Scientist: The target is an ArnR1-like winged helix-turn-helix protein from Asgard archaea, possibly just one domain, and the binder is an antibody Fv. How does the starting design sit?

Target: MLEKEKVIIDVLDIFVSARRGLAFSDIMFQLNDIYQSRGAMMEKSLLEDIMNDLTMQGHLNKFKVGTVDTWKITEEGEDYFYSM

Starting design: VH: DVQLQESGPSLVKPSQTLSLTCSVTGDSITDGQWSWIRKFPGNRLEYMGYVQDDESTGYNPSLKSRISITRDTSKNQYYLDLNSVTTEDTATYYCANRKFRYWGQGTLVTVSA VL: DIVLTQSPATLSVTPGNSVSLSCRASQSVLLLLHWYQQKSHESPRLLIKYAKKLLSGIPSRFSGSGSGTDFTLSINSVETEDFGMYFCQQSYSRPWTFGGGTKLEIK

Modelled complex:
Amino acid sequence: MLEKEKVIIDVLDIFVSARRGLAFSDIMFQLNDIYQSRGAMMEKSLLEDIMNDLTMQGHLNKFKVGTVDTWKITEEGEDYFYSM
Amino acid sequence: DVQLQESGPSLVKPSQTLSLTCSVTGDSITDGQWSWIRKFPGNRLEYMGYVQDDESTGYNPSLKSRISITRDTSKNQYYLDLNSVTTEDTATYYCANRKFRYWGQGTLVTVSA
Amino acid sequence: DIVLTQSPATLSVTPGNSVSLSCRASQSVLLLLHWYQQKSHESPRLLIKYAKKLLSGIPSRFSGSGSGTDFTLSINSVETEDFGMYFCQQSYSRPWTFGGGTKLEIK
């Protein structure tokens, strides 16, 4: 079972490490890779909730590349990650 | 050095619109979120809302039908309009930036007949 | 709305002694809890972000702890300049909300 707080940390880690914009499918793919090795399954609805929360909080910026929703970590998001 | 300064009337009559200006120096308001917060008698703080770089806004639901926050980037100012005020809107009004790192000095607005 | 309950409402202390101020959230806000000081006739001043991160320029006698629903602001060896109001604020979900404040006053 995936705890929301632990998933938040992994999401922020992915964005901090990437240093670029990522689409939802990129994050979902990386999280599935991590959690498959631990015998868990990443739920799309949980990731959607986390991405929306982080965007509303100002920890991610959401924008479009073409027609694709894309997110990138903000300075505030980095501060949050390193506070955890 | 970023400074925010509130200006506007100190007395507003019930049912009128309370209109305030926040003048920003030392930074451009074209980026980020620019907020209004108020402090009631008795020290209760209330976040009112913000305007940001695409002119989008987010308002406290308790004020949604009465509040408007706008900006004028050519003057480096943003504004609060609060419609249909009552004596319960008497408060000190602050402007502040997105991170609440920089606050104006506050302006007391009294709503009284 | 997330309700933040601060206790005590008033705290009287002799300078040199240490104090702890409590903030309890009505639901988990994770680490998205921030502390402000407001002295008489001044604007609020941000002290601590994300429960524990002390801002640059804030004296090290201030510290924060907690996560989820229970948070504490600690002041080690209170100085006379520390008297005033202290507020917690959450940024977990909109609308952002503030606690009712704790007044720190001289005993």
């Amino acid at each position: 079972m995936l705890e929301k707080e632990k998933v938040i940390i992994d999401v922020l880690d992915i964005f901090v490490s990437a240093r670029r914009g990522l689409a939802f499918s990129d994050i979902m793919f990386q999280l599935n890779d991590i959690y498959q090795s631990r015998g868990a399954m990443m739920e799309k609805s949980l990731l959607e909730d986390i991405m929306n929360d982080l965007t509303m909080q100002g920890h991610l910026n959401k924008f479009k590349v073409g027609t694709v929703d894309t997110w990138k970590i903000t300075e505030e998001g980095e501060d949050y990650f390193y506070s955890m | 050095d970023v400074q925010l300064q509130e200006s506007g009337p100190s007395l507003v009559k019930p049912s009128q619109t309370l209109s305030l200006t926040c003048s920003v120096t030392g930074d451009s308001i074209t980026d980020g979120q620019w907020s209004w917060i108020r402090k009631f008698p008795g020290n209760r703080l209330e976040y009112m809302g913000y305007v940001q770089d695409d002119e989008s806004t987010g308002y406290n639901p308790s004020l949604k039908s009465r509040i408007s926050i706008t900006r004028d980037t050519s003057k480096n100012q943003y504004y609060l309009d609060l419609n249909s005020v009552t004596t319960e809107d008497t408060a000190t009004y602050y402007c502040a930036n997105r991170k609440f790192r920089y606050w104006g000095q506050g302006t007391l607005v009294t709503v009284s007949a | 709305d997330i309700v933040l309950t601060q206790s005590p409402a008033t705290l009287s202390v002799t300078p040199g002694n240490s104090v702890s101020l409590s903030c309890r959230a009505s639901q988990s806000v994770l680490l998205l809890l921030h502390w402000y000081q407001q002295k008489s006739h001044e604007s609020p001043r941000l002290l601590i972000k994300y429960a524990k991160k002390l801002l640059s320029g804030i004296p090290s006698r201030f510290s924060g702890s907690g996560s989820g629903t229970d948070f504490t602001l600690s002041i080690n060896s209170v100085e006379t300049e520390d008297f005033g109001m202290y507020f917690c604020q959450q940024s977990y979900s909109r609308p952002w909300t503030f606690g009712g404040g704790t007044k720190l006053e001289i005993k």

Colleague: All structures and binding outcomes here are computational predictions, not experimental measurements. Numbering runs sequentially along the heavy chain (HC) and light chain (LC), and residues without either label are the target's.

In CDR-L2, LC Tyr50 hydrogen-bonds to His59 and the Glu76 backbone while lying against helical Asp79, Tyr80 and Ser83. LC Lys53 forms a salt bridge with Asp79. In CDR-L1, LC Leu30 meets Glu5, LC Leu31 meets Met84, and LC Leu32 rests on Gln57, His59 and Tyr80.

In CDR-L3, the LC Tyr92 backbone bonds to Gln57, LC Trp96 leans on that same residue, and LC Arg94 covers Met56. From CDR-H3, HC Arg98 bonds to the Gly58 backbone, while HC Lys99 pairs with Glu75 and touches Glu76.

Scientist: Taking this as the working design, what does a step with LC L32A and Y92N do?

Colleague: It ranks far lower, with no reliable pose. Alanine shortens the side chain touching Gln57, His59 and Tyr80, and asparagine removes a ring nearby. Losing both at once may leave too little contact here.

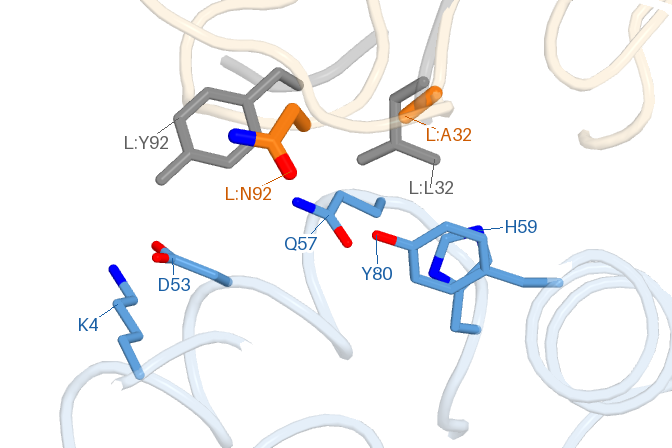
LC Y92N and L32A near Gln57, His59 and Tyr80, with old side chains gray, new ones orange and target residues blue. Dashes in these pictures mark polar contacts in a single prediction; only those that persist from model to model count as bonds in the text.

Scientist: What about LC L30Y with Y50A?

Colleague: Predicted binding is much weaker, and the complex is uncertain. Alanine cannot supply the LC Tyr50 ring or its bond to His59, though the added bulk beside Glu5 could also matter.

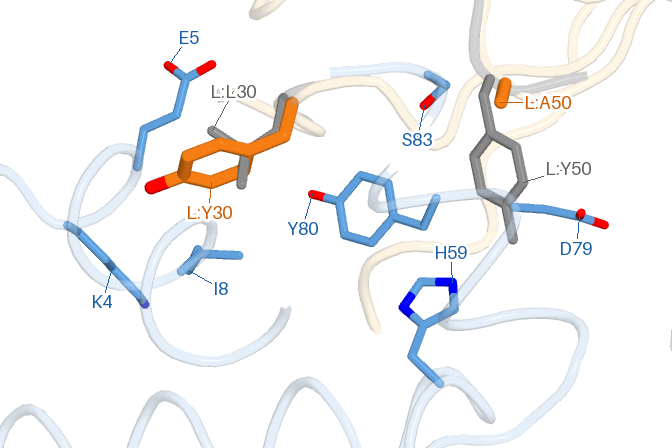
LC Y50A and L30Y overlaid on the earlier pose, near Glu5, His59 and Tyr80.

Scientist: And LC L32Q, Y50F and Y92R?

Colleague: They score far below the working design, without a dependable placement. Phenylalanine keeps the ring but lacks the hydroxyl for hydrogen bonding. Glutamine brings polarity against Tyr80 and arginine adds charge near Gln57, so the cause is ambiguous.

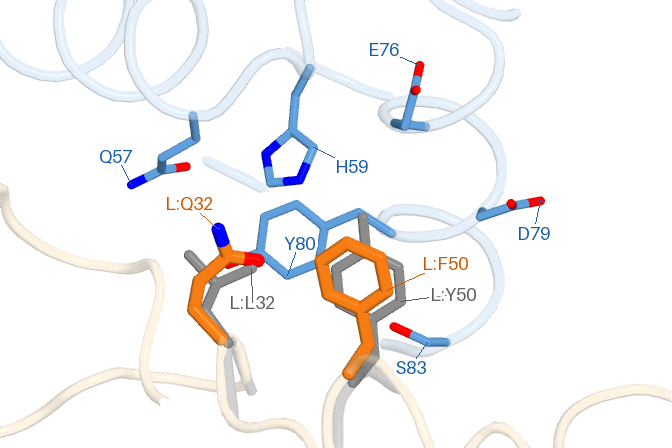
LC Y50F and L32Q overlaid on the earlier pose, near Gln57, His59 and Tyr80.

Scientist: Suppose we combine HC R98Q with LC L30I, Y92N and W96F.

Colleague: That ranks higher and becomes the working design. LC Ile30 still meets Glu5, and LC Asn92 keeps the Gln57 bond, which uses the binder's backbone. The smaller ring at LC 96 shifts from Gln57 to Met56, a plausible hydrophobic partner. HC Gln98 gives up Gly58 and only grazes Glu76, but HC Gln33 gains a bond to the Met56 backbone, and LC Tyr50 another to Glu76. No single mutation can take the credit.

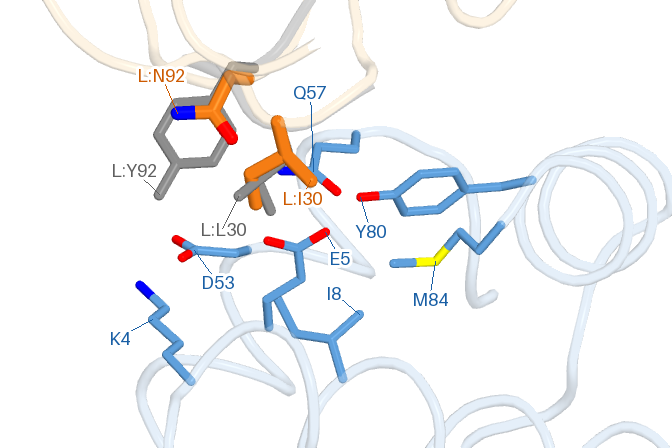
LC L30I and Y92N near Glu5, Ile8 and Gln57.

Scientist: How do LC I30M, L31F and F96L fare?

Colleague: They are predicted to be strongly deleterious, and no pose is convincing. The side chains facing Glu5, Met84 and Met56 all remain hydrophobic, which suggests that shape matters too.

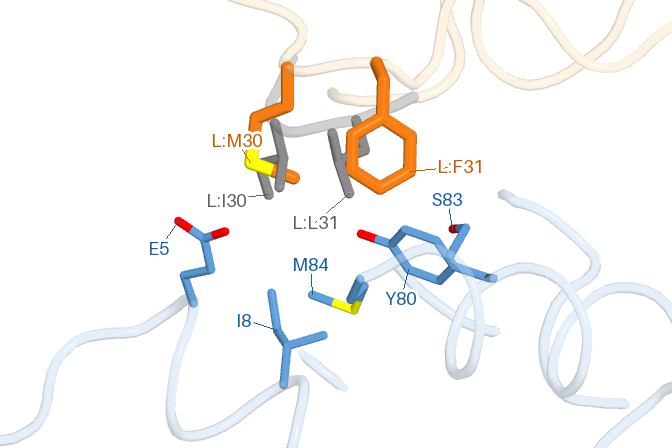
LC L31F and I30M near Glu5, Tyr80 and Met84.

Scientist: What of LC L32T, Y50I, N92S and S93W?

Colleague: The variant is far inferior by the score and cannot be placed confidently. Isoleucine cannot reproduce the LC Tyr50 bonds to His59 and Glu76. Threonine also shortens the side chain against Tyr80, and tryptophan may crowd a spot where serine just brushes Met56.

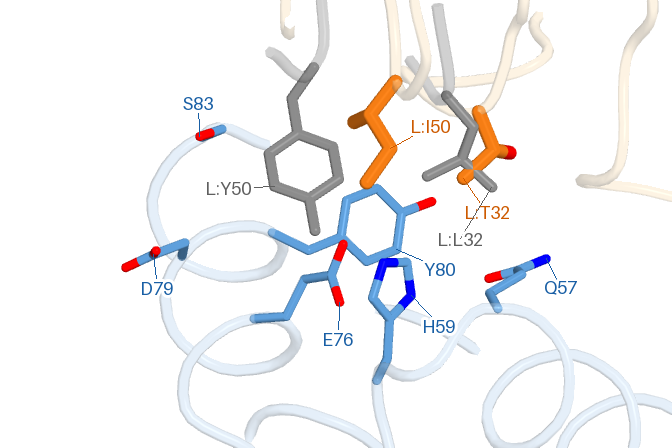
LC Y50I and L32T near His59, Glu76 and Tyr80.

Scientist: Take LC L31F, L32Y, Y50L and K53R next.

Colleague: This step ranks much lower, with the docking unresolved. Arginine retains the charge facing Asp79, but leucine removes the tyrosine's hydrogen bonding, and two new rings must fit near Tyr80 and Met84.

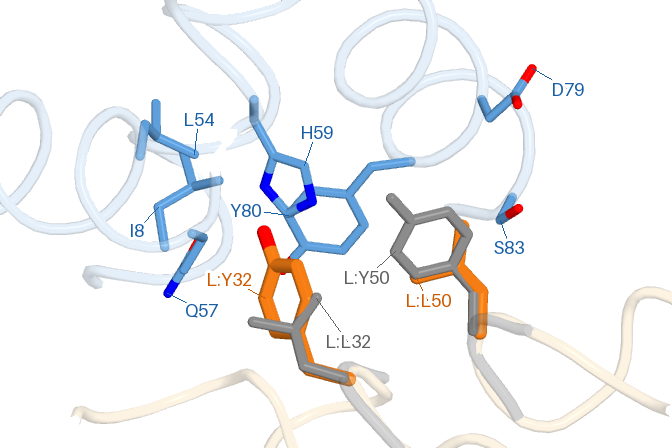
LC Y50L and L32Y overlaid on the earlier pose, near Gln57, His59 and Tyr80.

Scientist: How about HC K99F with LC L31I and Y50N?

Colleague: Predicted binding is far weaker, with no trustworthy pose. Asparagine can hydrogen-bond but lacks tyrosine's reach and flat surface. Phenylalanine also removes a positive charge beside Glu76, and isoleucine reshapes the Met84 contact.

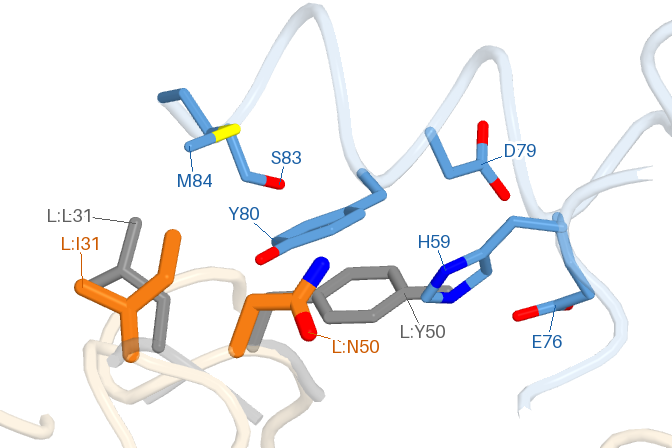
LC Y50N and L31I overlaid on the earlier pose, near His59, Tyr80 and Met84.

Scientist: And HC D53L with LC Y50K and K53R?

Colleague: That scores far below the working design, and its orientation is unclear. Positive charges near Glu76 and Asp79 look complementary, but flexible lysine is probably a poor substitute for a packed ring. Leucine also cannot make the bond from HC Asp53, in CDR-H2, to Asn61 on the target's strand.

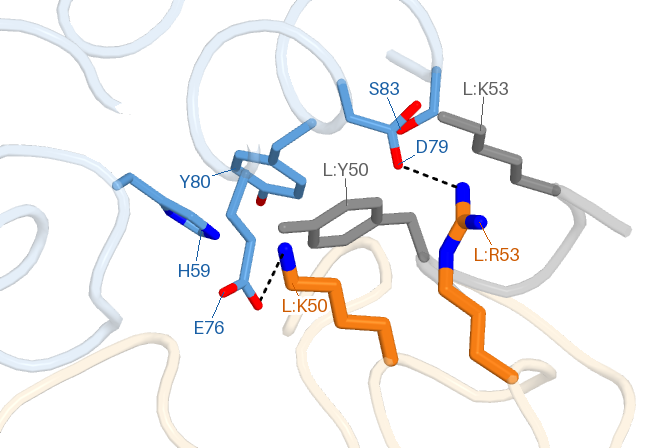
LC Y50K and K53R near His59, Glu76 and Asp79.

Scientist: What happens with HC D53N plus LC K53M and S91I?

Colleague: The combination is superior by the score, so it carries forward. HC Asn53 preserves the Asn61 bond. LC Met53 trades its salt bridge for packing against Asp79 and Ser83, while framework LC Lys49 takes over the pairing with Asp79. Adding packing while keeping that charge satisfied may explain the gain. LC Ile91 only skims Gln57 and His59, and LC Leu32 loses touch with His59.

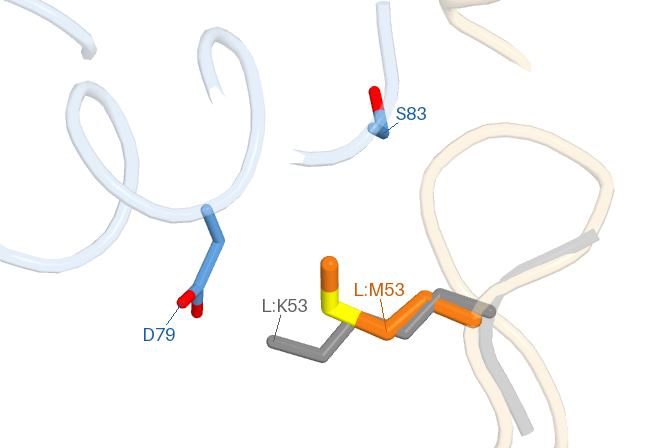
LC K53M beside Asp79 and Ser83.

Scientist: Where do LC L32V and N92Y land?

Colleague: They rank lower. Valine keeps Tyr80 but exchanges Gln57 for His59, tyrosine retains the backbone bond to Gln57, and LC Leu31 picks up Ser83. These contacts do not clearly explain the drop.

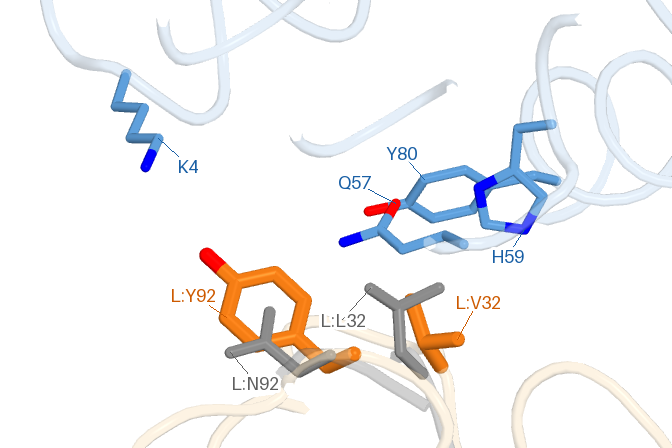
LC L32V and N92Y near Gln57, His59 and Tyr80.

Scientist: Consider HC D54E and K99S with LC R94F.

Colleague: They are predicted to be beneficial and enter the working design. LC Phe94 covers Met56 as arginine did, and an uncharged ring probably suits methionine better. Unlike the shorter aspartate, HC Glu54 reaches the Lys64 backbone. HC Ser99 loses the Glu75 salt bridge but still touches Glu76, to which HC Gln98 now hydrogen-bonds.

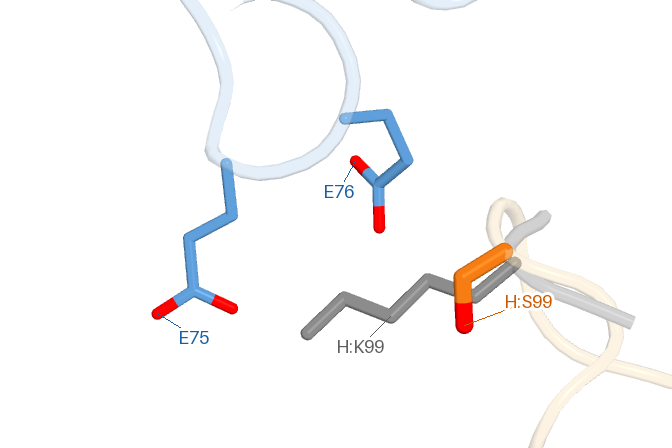
HC K99S beside Glu75 and Glu76.

Scientist: What follows from HC D31Y and S99R with LC I91D and N92D?

Colleague: The result is much inferior by the score, with no settled pose. Tyrosine replaces HC Asp31, the CDR-H1 residue that bonds to Asn61, and arginine adds bulk beside Glu76. The adjacent aspartates near Gln57 may be costly too, since burying unpaired charges is unfavorable.

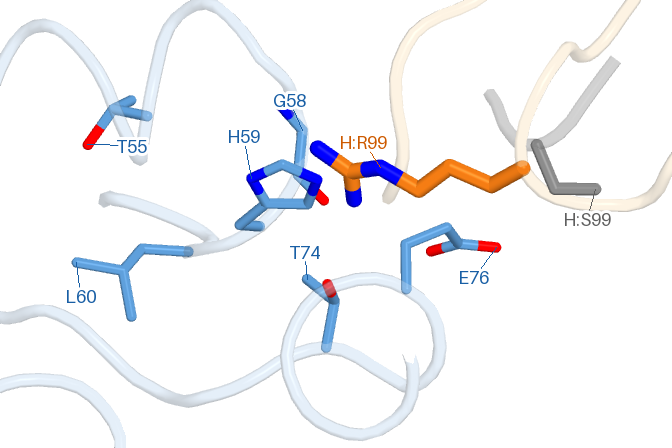
HC S99R overlaid on the earlier pose, near Gly58, Thr74 and Glu76.

Scientist: And LC L32V, Y50N and S93Y?

Colleague: They rank far lower. LC Asn50 touches only Tyr80, losing the tyrosine's bonds to His59 and Glu76 and its packing on His59, Asp79 and Ser83. That is the likeliest cause. LC Tyr93 finds no stable partner, and the extra contacts, LC Val32 with His59 and LC Asn92 with Gln57, apparently cannot compensate.

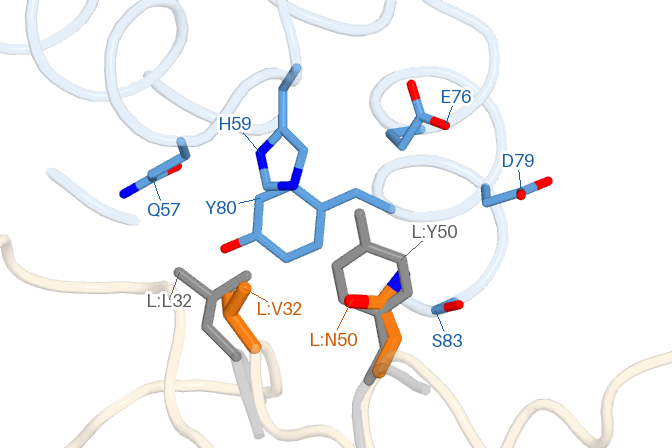
LC Y50N and L32V near His59, Asp79 and Tyr80.

Scientist: What about HC G58L with LC L32A?

Colleague: Predicted binding is stronger, making this the working design. In CDR-H2, HC Leu58 packs against Met56 where glycine offered nothing, and HC Tyr50 gains a bond to the Met56 backbone. That may outweigh losing the HC Asn53 bond to Asn61, the HC Glu54 bond to Lys64 and HC Gln98 packing on Gly58.

LC Ala32 still touches Tyr80, the leucine's only remaining partner. Both mutations from the first step are now present, so their effect evidently depends on the surroundings.

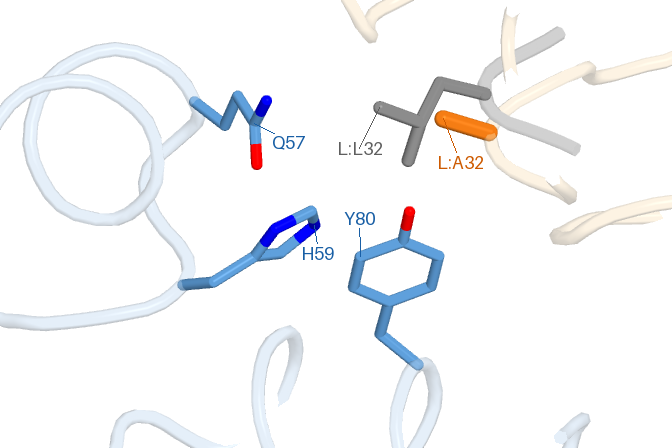
LC L32A near Gln57, His59 and Tyr80.

Scientist: How do HC L58V and LC I30L compare?

Colleague: They are predicted to be roughly neutral and are not adopted. Leucine still meets Glu5. The shorter valine only grazes Met56, which also loses its contacts with HC Gln33 and LC Phe96. New packing by LC Leu31 and LC Met53 on Ser83 may offset this.

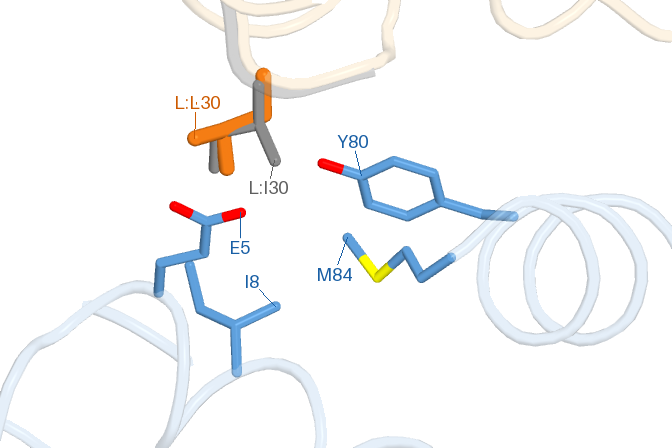
LC I30L near Glu5, Ile8 and Met84.

Scientist: And HC Y50R with LC N92T, S93T and F96L?

Colleague: That scores below the working design. Arginine keeps the Met56 backbone bond and adds packing, while the threonines change little. But LC Leu96 hardly reaches Met56, HC Gln33 loses its bond there, and LC Lys49 no longer packs on Asp79. Losing the ring may contribute, as both steps containing LC F96L rank lower.

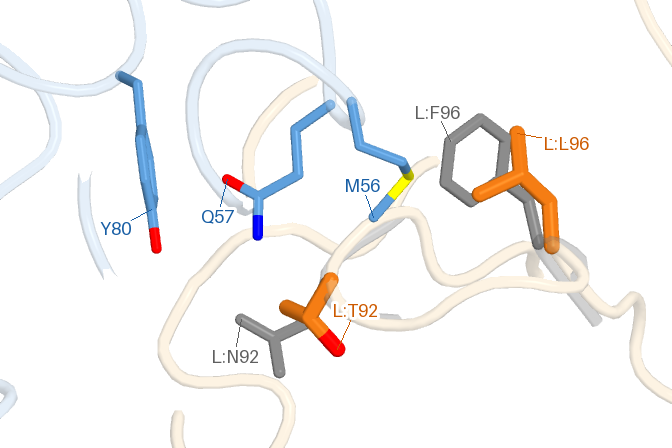
LC N92T and F96L near Met56, Gln57 and Tyr80.

Scientist: Which design comes out best overall?

Colleague: The one reached with HC G58L and LC L32A, which ranks far above the start and has a confidently predicted interface. It carries HC D53N, D54E, G58L, R98Q and K99S, plus LC L30I, L32A, K53M, S91I, Y92N, R94F and W96F.

Final design: VH: DVQLQESGPSLVKPSQTLSLTCSVTGDSITDGQWSWIRKFPGNRLEYMGYVQNEESTLYNPSLKSRISITRDTSKNQYYLDLNSVTTEDTATYYCANQSFRYWGQGTLVTVSA VL: DIVLTQSPATLSVTPGNSVSLSCRASQSVILALHWYQQKSHESPRLLIKYAKMLLSGIPSRFSGSGSGTDFTLSINSVETEDFGMYFCQQINSFPFTFGGGTKLEIK

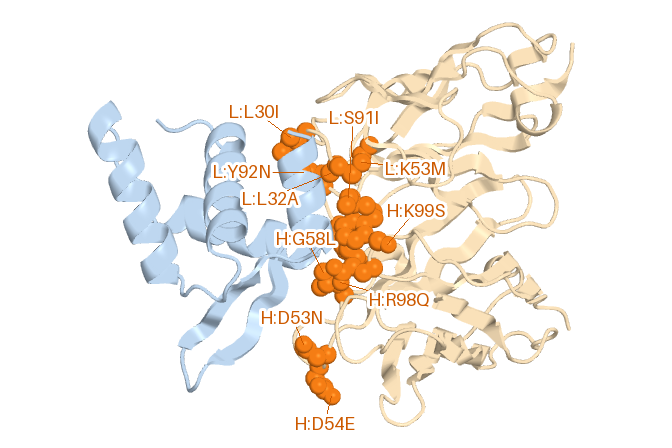
The final complex, with the target pale blue, the binder pale orange and side chains that differ from the start as orange spheres.

Scientist: So what does this target want from a binder?

Colleague: The predictions favor tyrosine at LC 50, bonding to His59 and Glu76 while lying along Asp79, Tyr80 and Ser83. Every variant replacing it ranks far lower, although none changes it alone. Nearby, they favor LC Lys49 pairing with Asp79 and LC Met53 packing against it.

Around Met56 they favor hydrophobic side chains, namely LC Phe94, LC Phe96 and HC Leu58, with HC Gln33 and HC Tyr50 bonding to the target's backbone. Neutral polar HC Gln98 and HC Ser99 suit the region by Gly58 and Glu76. At the edges, HC Gln52 bonds to Asn61 and LC Lys52 to the Ser83 backbone.

CDR-L1 scores best with aliphatic residues: isoleucine or leucine at LC 30 against Glu5, leucine at LC 31 against Met84, and, in the final setting, alanine at LC 32 against Tyr80. LC Asn92 holds Gln57 through its backbone.

With the caveat that mutations always come in groups, the predictions argue against replacing LC Tyr50, adding rings to CDR-L1, dropping the ring at LC 96, or placing paired aspartates beside Gln57.